Q: The target is the copper-sensing transcriptional repressor CsoR from Chloroflexota.

Target sequence: MELTSIEVKQDLTNRLRRIEGQVRGVQRMVDEERECAAILQQMTAIRSAVHQASLVLARAYAARCLQEPAPRDTDLMLDQLMATLRKLE

Starting minibinder: SEKLKRKILRVLKKNPNVAFFVSTALINLNLAGIEPSLKTLAAFVKYVSKFKEPKKLAKEIKKLGFKSFEEFVLYFVKNPEEFGAENVDDLDDD

Here is the predicted structure of the unmutated complex.
Amino acid sequence: MELTSIEVKQDLTNRLRRIEGQVRGVQRMVDEERECAAILQQMTAIRSAVHQASLVLARAYAARCLQEPAPRDTDLMLDQLMATLRKLE
Amino acid sequence: SEKLKRKILRVLKKNPNVAFFVSTALINLNLAGIEPSLKTLAAFVKYVSKFKEPKKLAKEIKKLGFKSFEEFVLYFVKNPEEFGAENVDDLDDD
Repeated sequence: MELTSIEVKQDLTNRLRRIEGQVRGVQRMVDEERECAAILQQMTAIRSAVHQASLVLARAYAARCLQEPAPRDTDLMLDQLMATLRKLE
Repeated sequence: SEKLKRKILRVLKKNPNVAFFVSTALINLNLAGIEPSLKTLAAFVKYVSKFKEPKKLAKEIKKLGFKSFEEFVLYFVKNPEEFGAENVDDLDDD
């Protein structure tokens, strides 16, 4: 399922650029031999930022399932559904 | 059960829009850290299968008072009994 909203694309791109900056900051902290606790705090912030970016994309995807029919090619979607079903109890 | 998994898959293969609803629901649940039971997933598939078109499901979700598909899914998995979800044996009945 491709991105179709310019607003979602812009938001996601901006978030990813901020995440890139955060990663570069952590690299610098490692090079400067900063304390492990400080580095871990920044890595936790990066994890949270990636999660929030994922939510933006997932919410856009969810909105589309109520607005548009299923994609013409469903093979990948069905493969992922089968993998999930295999694991459930 | 393996029988229930096969019933779910049969419905999903036959109904691309239902597969889309279910795939979307599983993505949202995963991001929320929720793994539904097989029975709850079967109940969800049965419920959304009543709607053939995205617009029909969208209308029903709005009628029930949900502001988004995500809100509907999160509520459904916590309260499947409110959606008549106790018997899933007829899941793949037409």

A: All structures and binding effects here are computed predictions, not experimental measurements.

Q: The first step combines K5R and K55W. Binder Lys5 lies against the target's Leu85 and hydrogen-bonds to the backbone of Leu85, Arg86 and Leu88, while binder Lys55 only grazes target Leu66. Is this pair favourable for binding?

A: No, it is predicted to be strongly unfavourable, with no reliable bound structure. Arginine may fit those backbone groups less well, or tryptophan may crowd its surroundings, but their effects cannot be separated.

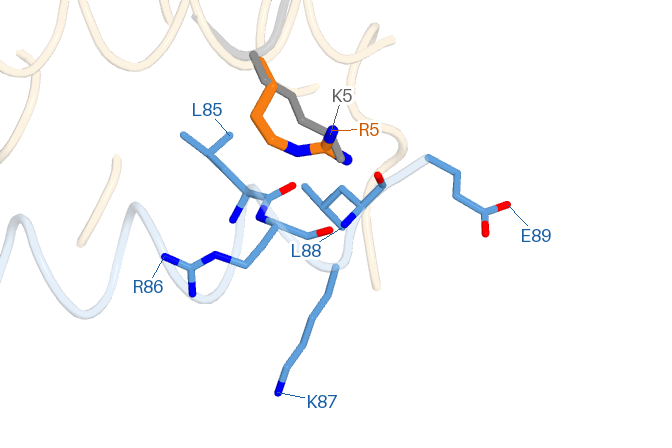
K5R, overlaid on the earlier pose, is shown with the old side chain in gray, the new one in orange and target residues Leu85 to Glu89 in blue. Each close-up shows one of several predicted models, with close polar atoms joined by dashes; a bond that most other predictions lack is treated as absent in the text.

Q: Binder Leu12, in helix 1, rests on the target's Leu81. Give me a call on L12F: keep, cut or indifferent?

A: Cut; predicted binding worsens sharply, and the complex becomes uncertain. The ring may be hard to accommodate in this particular design, though no contacts confirm that.

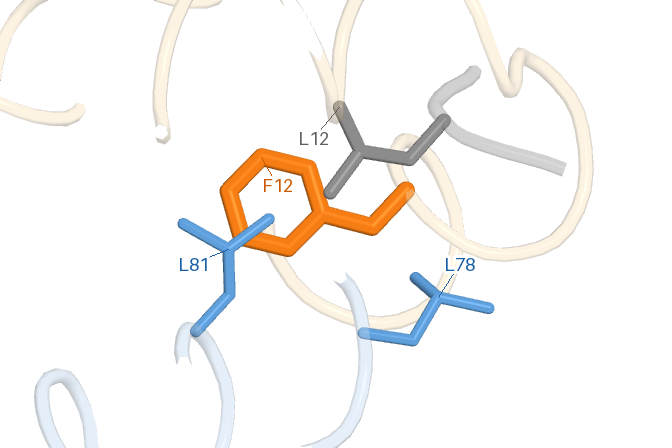
L12F is shown with target Leu78 and Leu81.

Q: In binder helix 2, Thr24 meets the target's Tyr61, Ala62 and Cys65. How would T24W change the interaction?

A: It would weaken it greatly in the prediction, leaving no dependable pose. Tryptophan is probably too bulky to sit so close to the target helix.

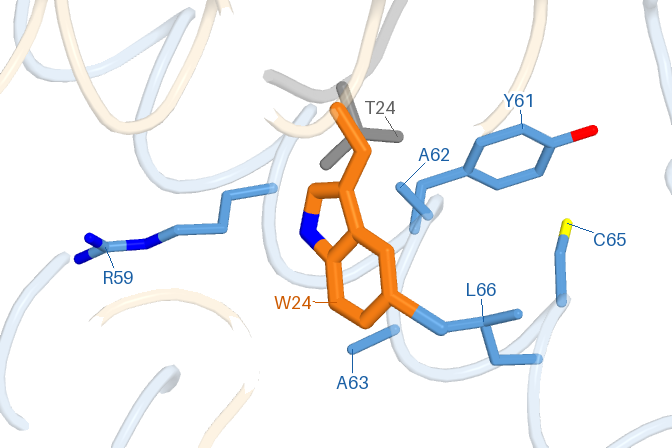
T24W is shown with target Tyr61, Ala62, Cys65 and their neighbours.

Q: Say what T24H does, replacing the same threonine against the same target residues.

A: It loosens the modelled interaction severely, again without a settled complex. Histidine is smaller than tryptophan, but a rigid, polar ring may still suit this largely nonpolar patch poorly.

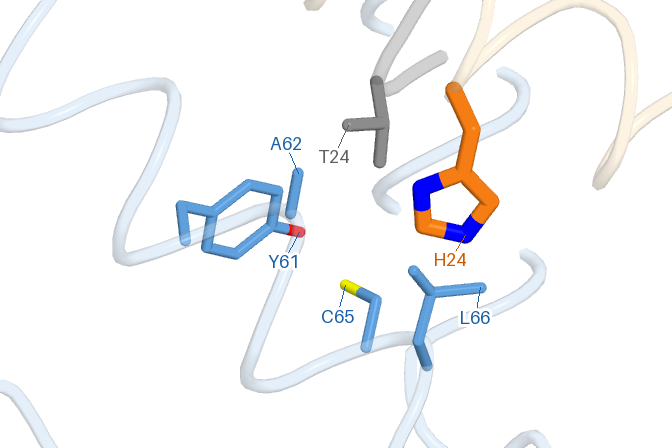
T24H is shown with target Tyr61, Ala62, Cys65 and Leu66.

Q: Binder Leu41, in helix 3, touches the target's Leu88. Is L41Q a favourable change?

A: No, it is expected to be very unfavourable, and no convincing pose emerges. A polar amide likely makes a poor partner for leucine, and may also disturb the binder's own packing.

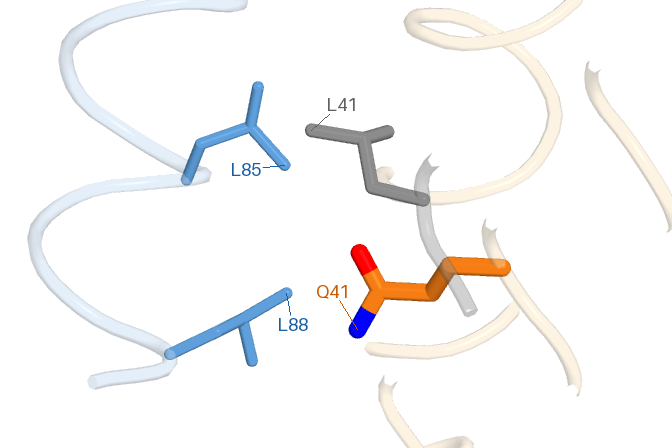
L41Q is shown with target Leu85 and Leu88.

Q: Binder Leu31 covers the target's His51, Ser54 and Leu55, and binder Leu57 touches target Leu66. Keep or cut L31F with L57Y?

A: Cut; computed binding falls steeply, and the binder's placement is unclear. Both edits put aromatic rings where leucines fit, so crowding is plausible at either site.

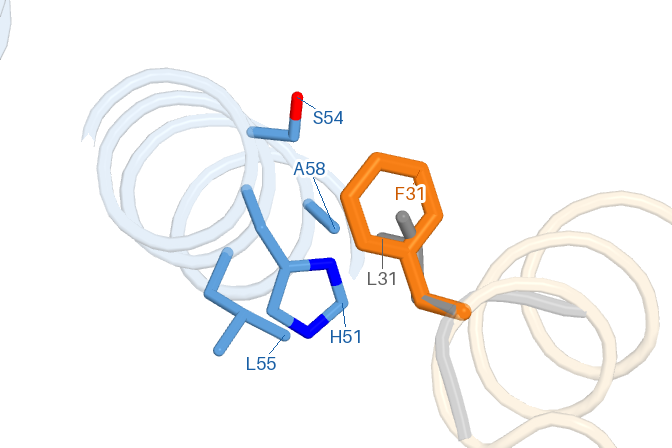
L31F, overlaid on the earlier pose, is shown with target His51, Ser54, Leu55 and Ala58.

Q: Binder Phe21 lies against the target's Cys65. How would F21Y change the interaction?

A: It likely wouldn't change it, according to the prediction. Tyrosine still touches Cys65, so the shared ring seems sufficient. Elsewhere, the salt bridge from binder Glu70 to target Arg59 disappears at no evident cost. The edit is not carried forward.

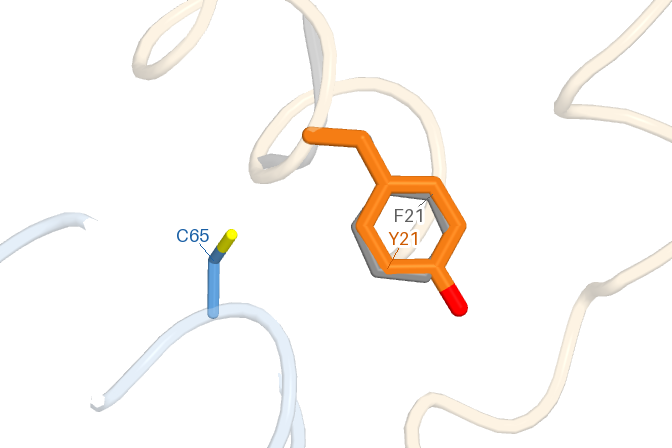
F21Y is shown with target Cys65.

Q: Say what L31V does, where the binder's leucine meets target His51, Ser54 and Leu55.

A: It loosens the predicted interaction drastically, with no trustworthy pose. Valine is shorter and less comfortable in a helix, so leucine's reach and shape may matter beyond its being hydrophobic.

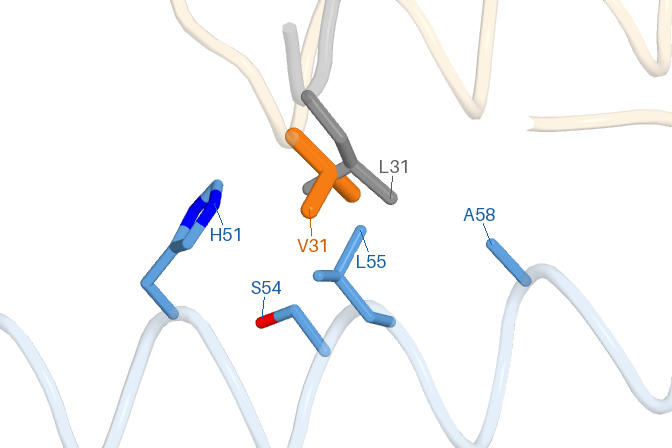
L31V is shown with target His51, Ser54, Leu55 and Ala58.

Q: Binder Leu12 contacts target Leu81, and binder Glu70 forms that salt bridge with target Arg59. Are L12I and E70Q favourable together?

A: No, the prediction is much worse and gives no clear complex. Isoleucine branches closer to the backbone, and glutamine removes the charge. The bridge vanished harmlessly with F21Y, which hints at the isoleucine, but neither edit is isolated.

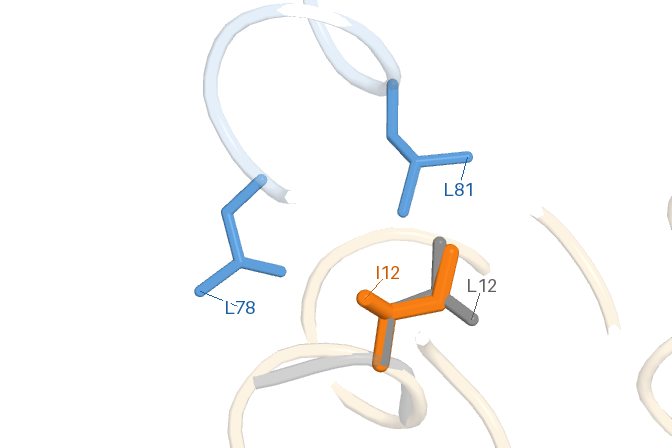
L12I, overlaid on the earlier pose, is shown with target Leu78 and Leu81.

Q: Binder Phe20 spreads across the target's Met1, Tyr61, Arg64, Cys65, Pro69, Ala70, Pro71 and Met77. What is your call on F20L?

A: Cut; modelled binding drops heavily, and the pose is unreliable. With Thr24 still nearby, the binder may depend on the ring's broad coverage. The starting design remains the best design so far.

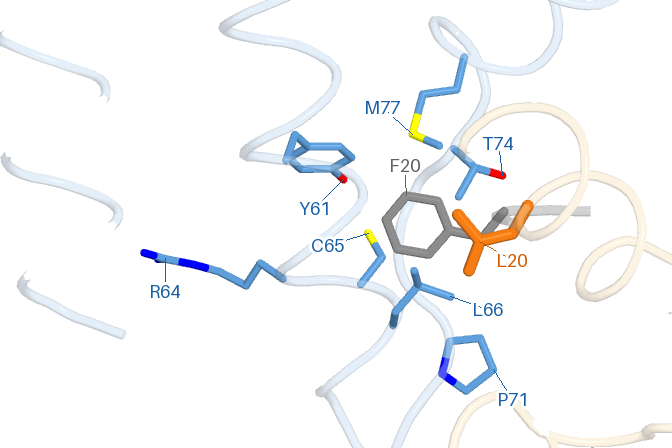
F20L is shown with target Tyr61, Arg64, Cys65, Pro71 and Met77.

Q: How would F20Q with T24L change the interaction? They replace that same phenylalanine and the binder threonine facing target Tyr61, Ala62 and Cys65.

A: They would strengthen it in the prediction, and both enter the best design so far. Binder Gln20 touches only the target's Cys65, Ala70 and Met77, while Leu24 keeps the threonine's partners. Binder Phe21, Ser23 and Ile61 lose contact with target Cys65, Leu81 and Leu66, respectively.

Leucine favours helices and may fill the nonpolar patch better than threonine, without the awkwardness of a ring. That could make Phe20 dispensable, though neither edit can be credited alone.

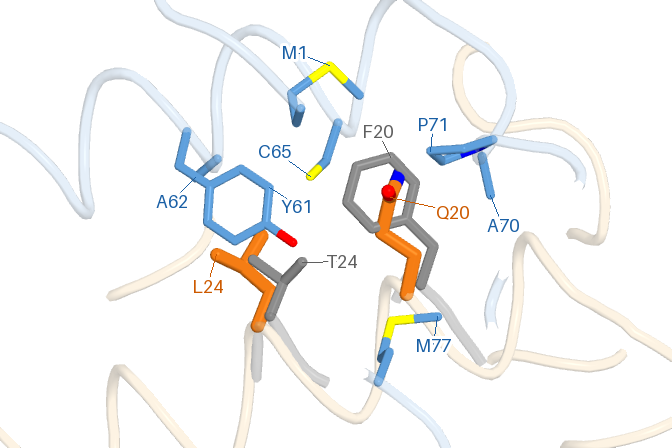
F20Q and T24L are shown with target Tyr61, Ala62, Cys65, Ala70 and Met77.

Q: Binder Asn28, a turn further along helix 2, has no consistent contact with the target. Say what N28F does.

A: It tightens the computed interaction and joins F20Q and T24L in the best design so far. Phe28 reaches the target's Ala58, Arg59 and Ala62. The small alanines probably leave room for the ring, which can also lie along the arginine's nonpolar stem.

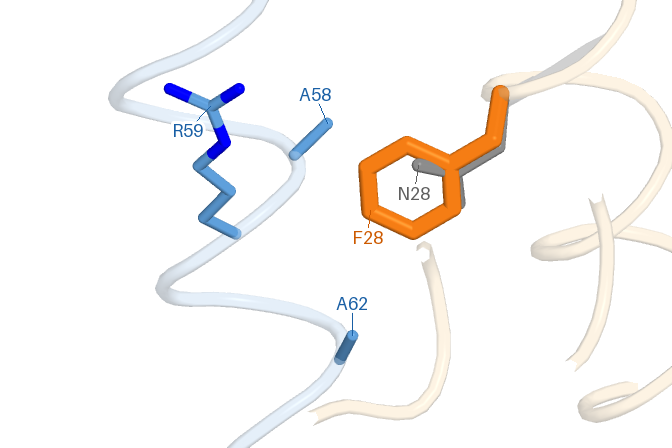
N28F is shown with target Ala58, Arg59 and Ala62.

Q: On this design, is L12F with K78E favourable? Binder Leu12 touches target Leu81, and binder Lys78 makes no lasting target contact.

A: It is predicted to be neutral, so neither edit is kept. Phe12 touches the target's Leu78 as well as Leu81, and binder Glu78 stays clear. Unlike earlier, the ring is tolerated, perhaps because the revised helix 2 holds the binder more securely.

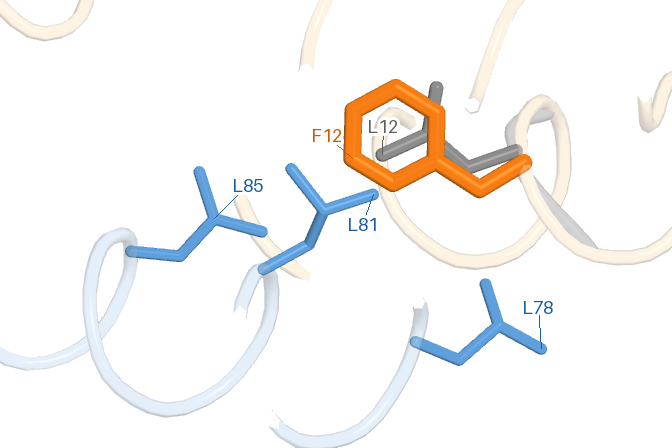
L12F is shown with target Leu78, Leu81 and Leu85.

Q: Binder Ile8, in helix 1, sits against the target's Leu85. Keep, cut or indifferent on I8W?

A: Cut; predicted binding worsens. Tryptophan still meets Leu85, but binder Leu12 loses target Leu81. The larger side chain may push helix 1 away from its close fit.

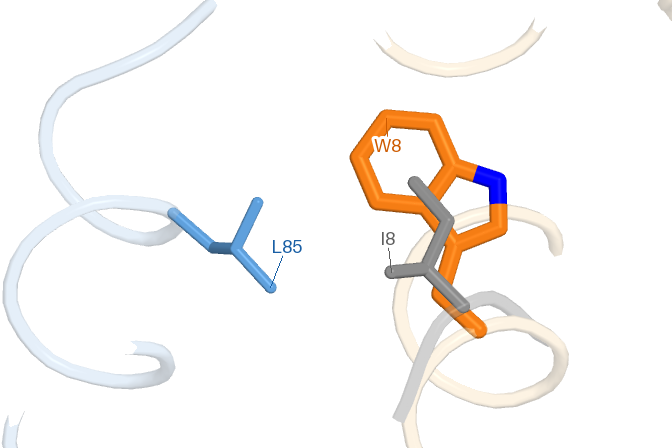
I8W is shown with target Leu85.

Q: Binder Thr40, in helix 3, has no regular target partner. How would T40G change the interaction?

A: The prediction suggests it wouldn't, and the edit is left out. Glycine makes no contact either. Binder Glu35 loses its touch on target Leu88, which suggests that contact contributes little.

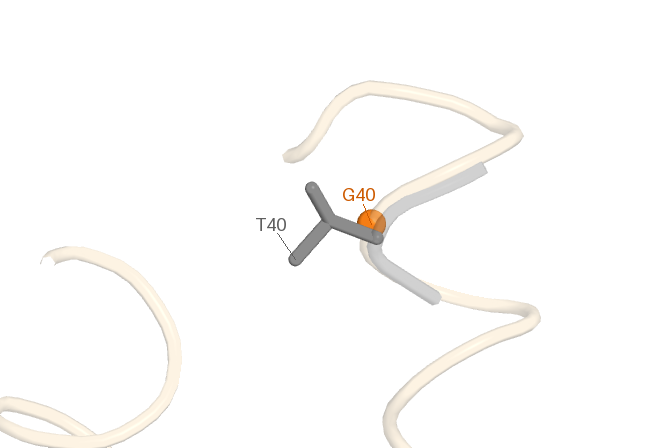
T40G is shown with no target residue close enough to draw.

Q: Say what L12F does with V88T. Binder Leu12 rests on target Leu81, while binder Val88 is in a loop without persistent target contact.

A: Nothing notable; the modelled interaction holds, and neither edit is adopted. Phe12 keeps target Leu81, binder Thr88 stays off the target, and binder Pro54 gains target Pro69. Tolerance with a different companion edit suggests that the improved background is what accommodates the ring.

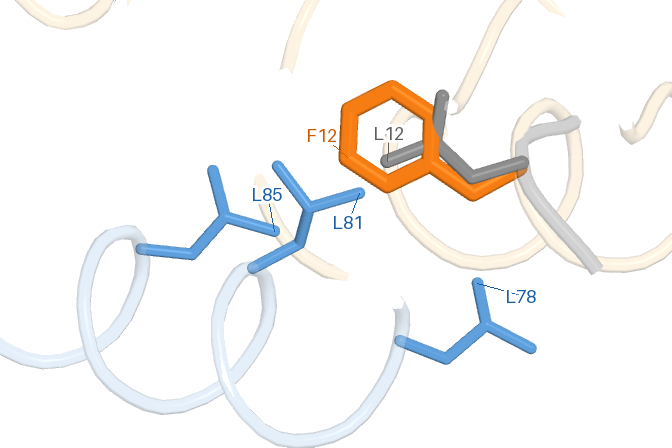
L12F is shown with target Leu78, Leu81 and Leu85.

Q: Binder Lys62, in helix 4, does not steadily engage the target. Is K62E favourable?

A: It is computed to be neither favourable nor harmful, so lysine stays. Glutamate also finds no partner, probably leaving the reversed charge too remote to matter.

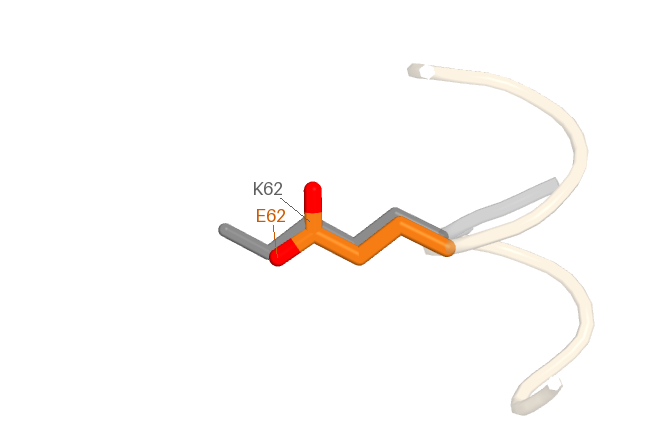
K62E is shown without any nearby target residue.

Q: Binder Lys39, in helix 3, likewise lacks a stable target contact. Your call on K39E?

A: Indifferent; predicted binding is flat, and the edit is dropped. Glu39 gains no target contact, so its charge likely faces solvent.

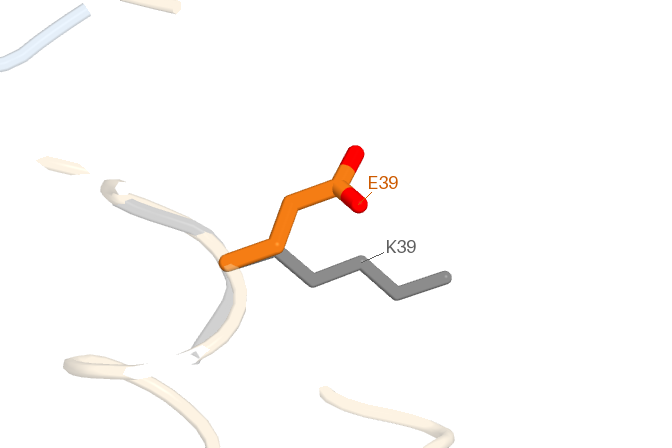
K39E is shown with no target residue within drawing range.

Q: Which design comes out best overall?

A: The one carrying F20Q, T24L and N28F. It is predicted to bind far better than the start, with a confidently modelled interface.

Final sequence: SEKLKRKILRVLKKNPNVAQFVSLALIFLNLAGIEPSLKTLAAFVKYVSKFKEPKKLAKEIKKLGFKSFEEFVLYFVKNPEEFGAENVDDLDDD

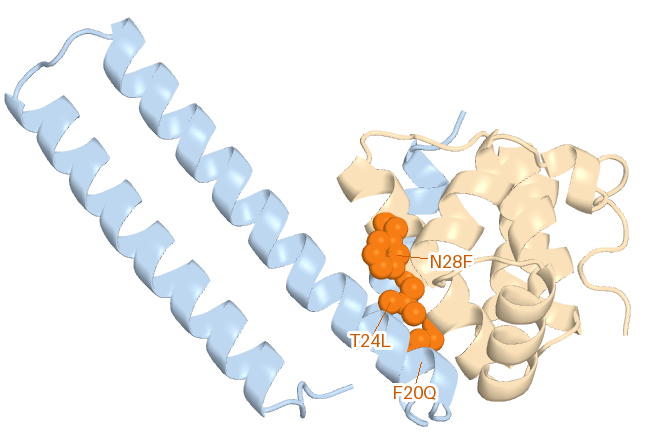
The whole final complex is shown with the target in pale blue, the binder in pale orange and the changed side chains as orange spheres.

Q: What does this target want from a binder?

A: The predictions favour a well-fitted hydrophobic face on binder helix 2. That means leucine at 24, alongside glutamine at 20, against the target's Tyr61, Ala62 and Cys65. It also means phenylalanine at 28 over target Ala58, Arg59 and Ala62, and leucine at 31 against target His51, Ser54 and Leu55.

On helix 1, they favour keeping the aliphatic Ile8, Leu9 and Leu12 against the target's Leu81, Met82 and Leu85, with binder Lys5 hydrogen-bonding to the nearby backbone. Binder Leu38 covers target Leu88, and helix 4 supplies nonpolar partners for target Leu66. Binder Glu70 pairs with target Arg59, though that bridge's value is uncertain.

The predictions argue against tryptophan at binder position 8, tryptophan or histidine at 24, valine at 31 and glutamine at 41. Most of those edits were tried only on the starting design, and L12F shows that tolerance can depend on background. Charge reversals away from the interface bring no predicted gain, and added bulk is favoured only where the target appears to leave room, as at position 28.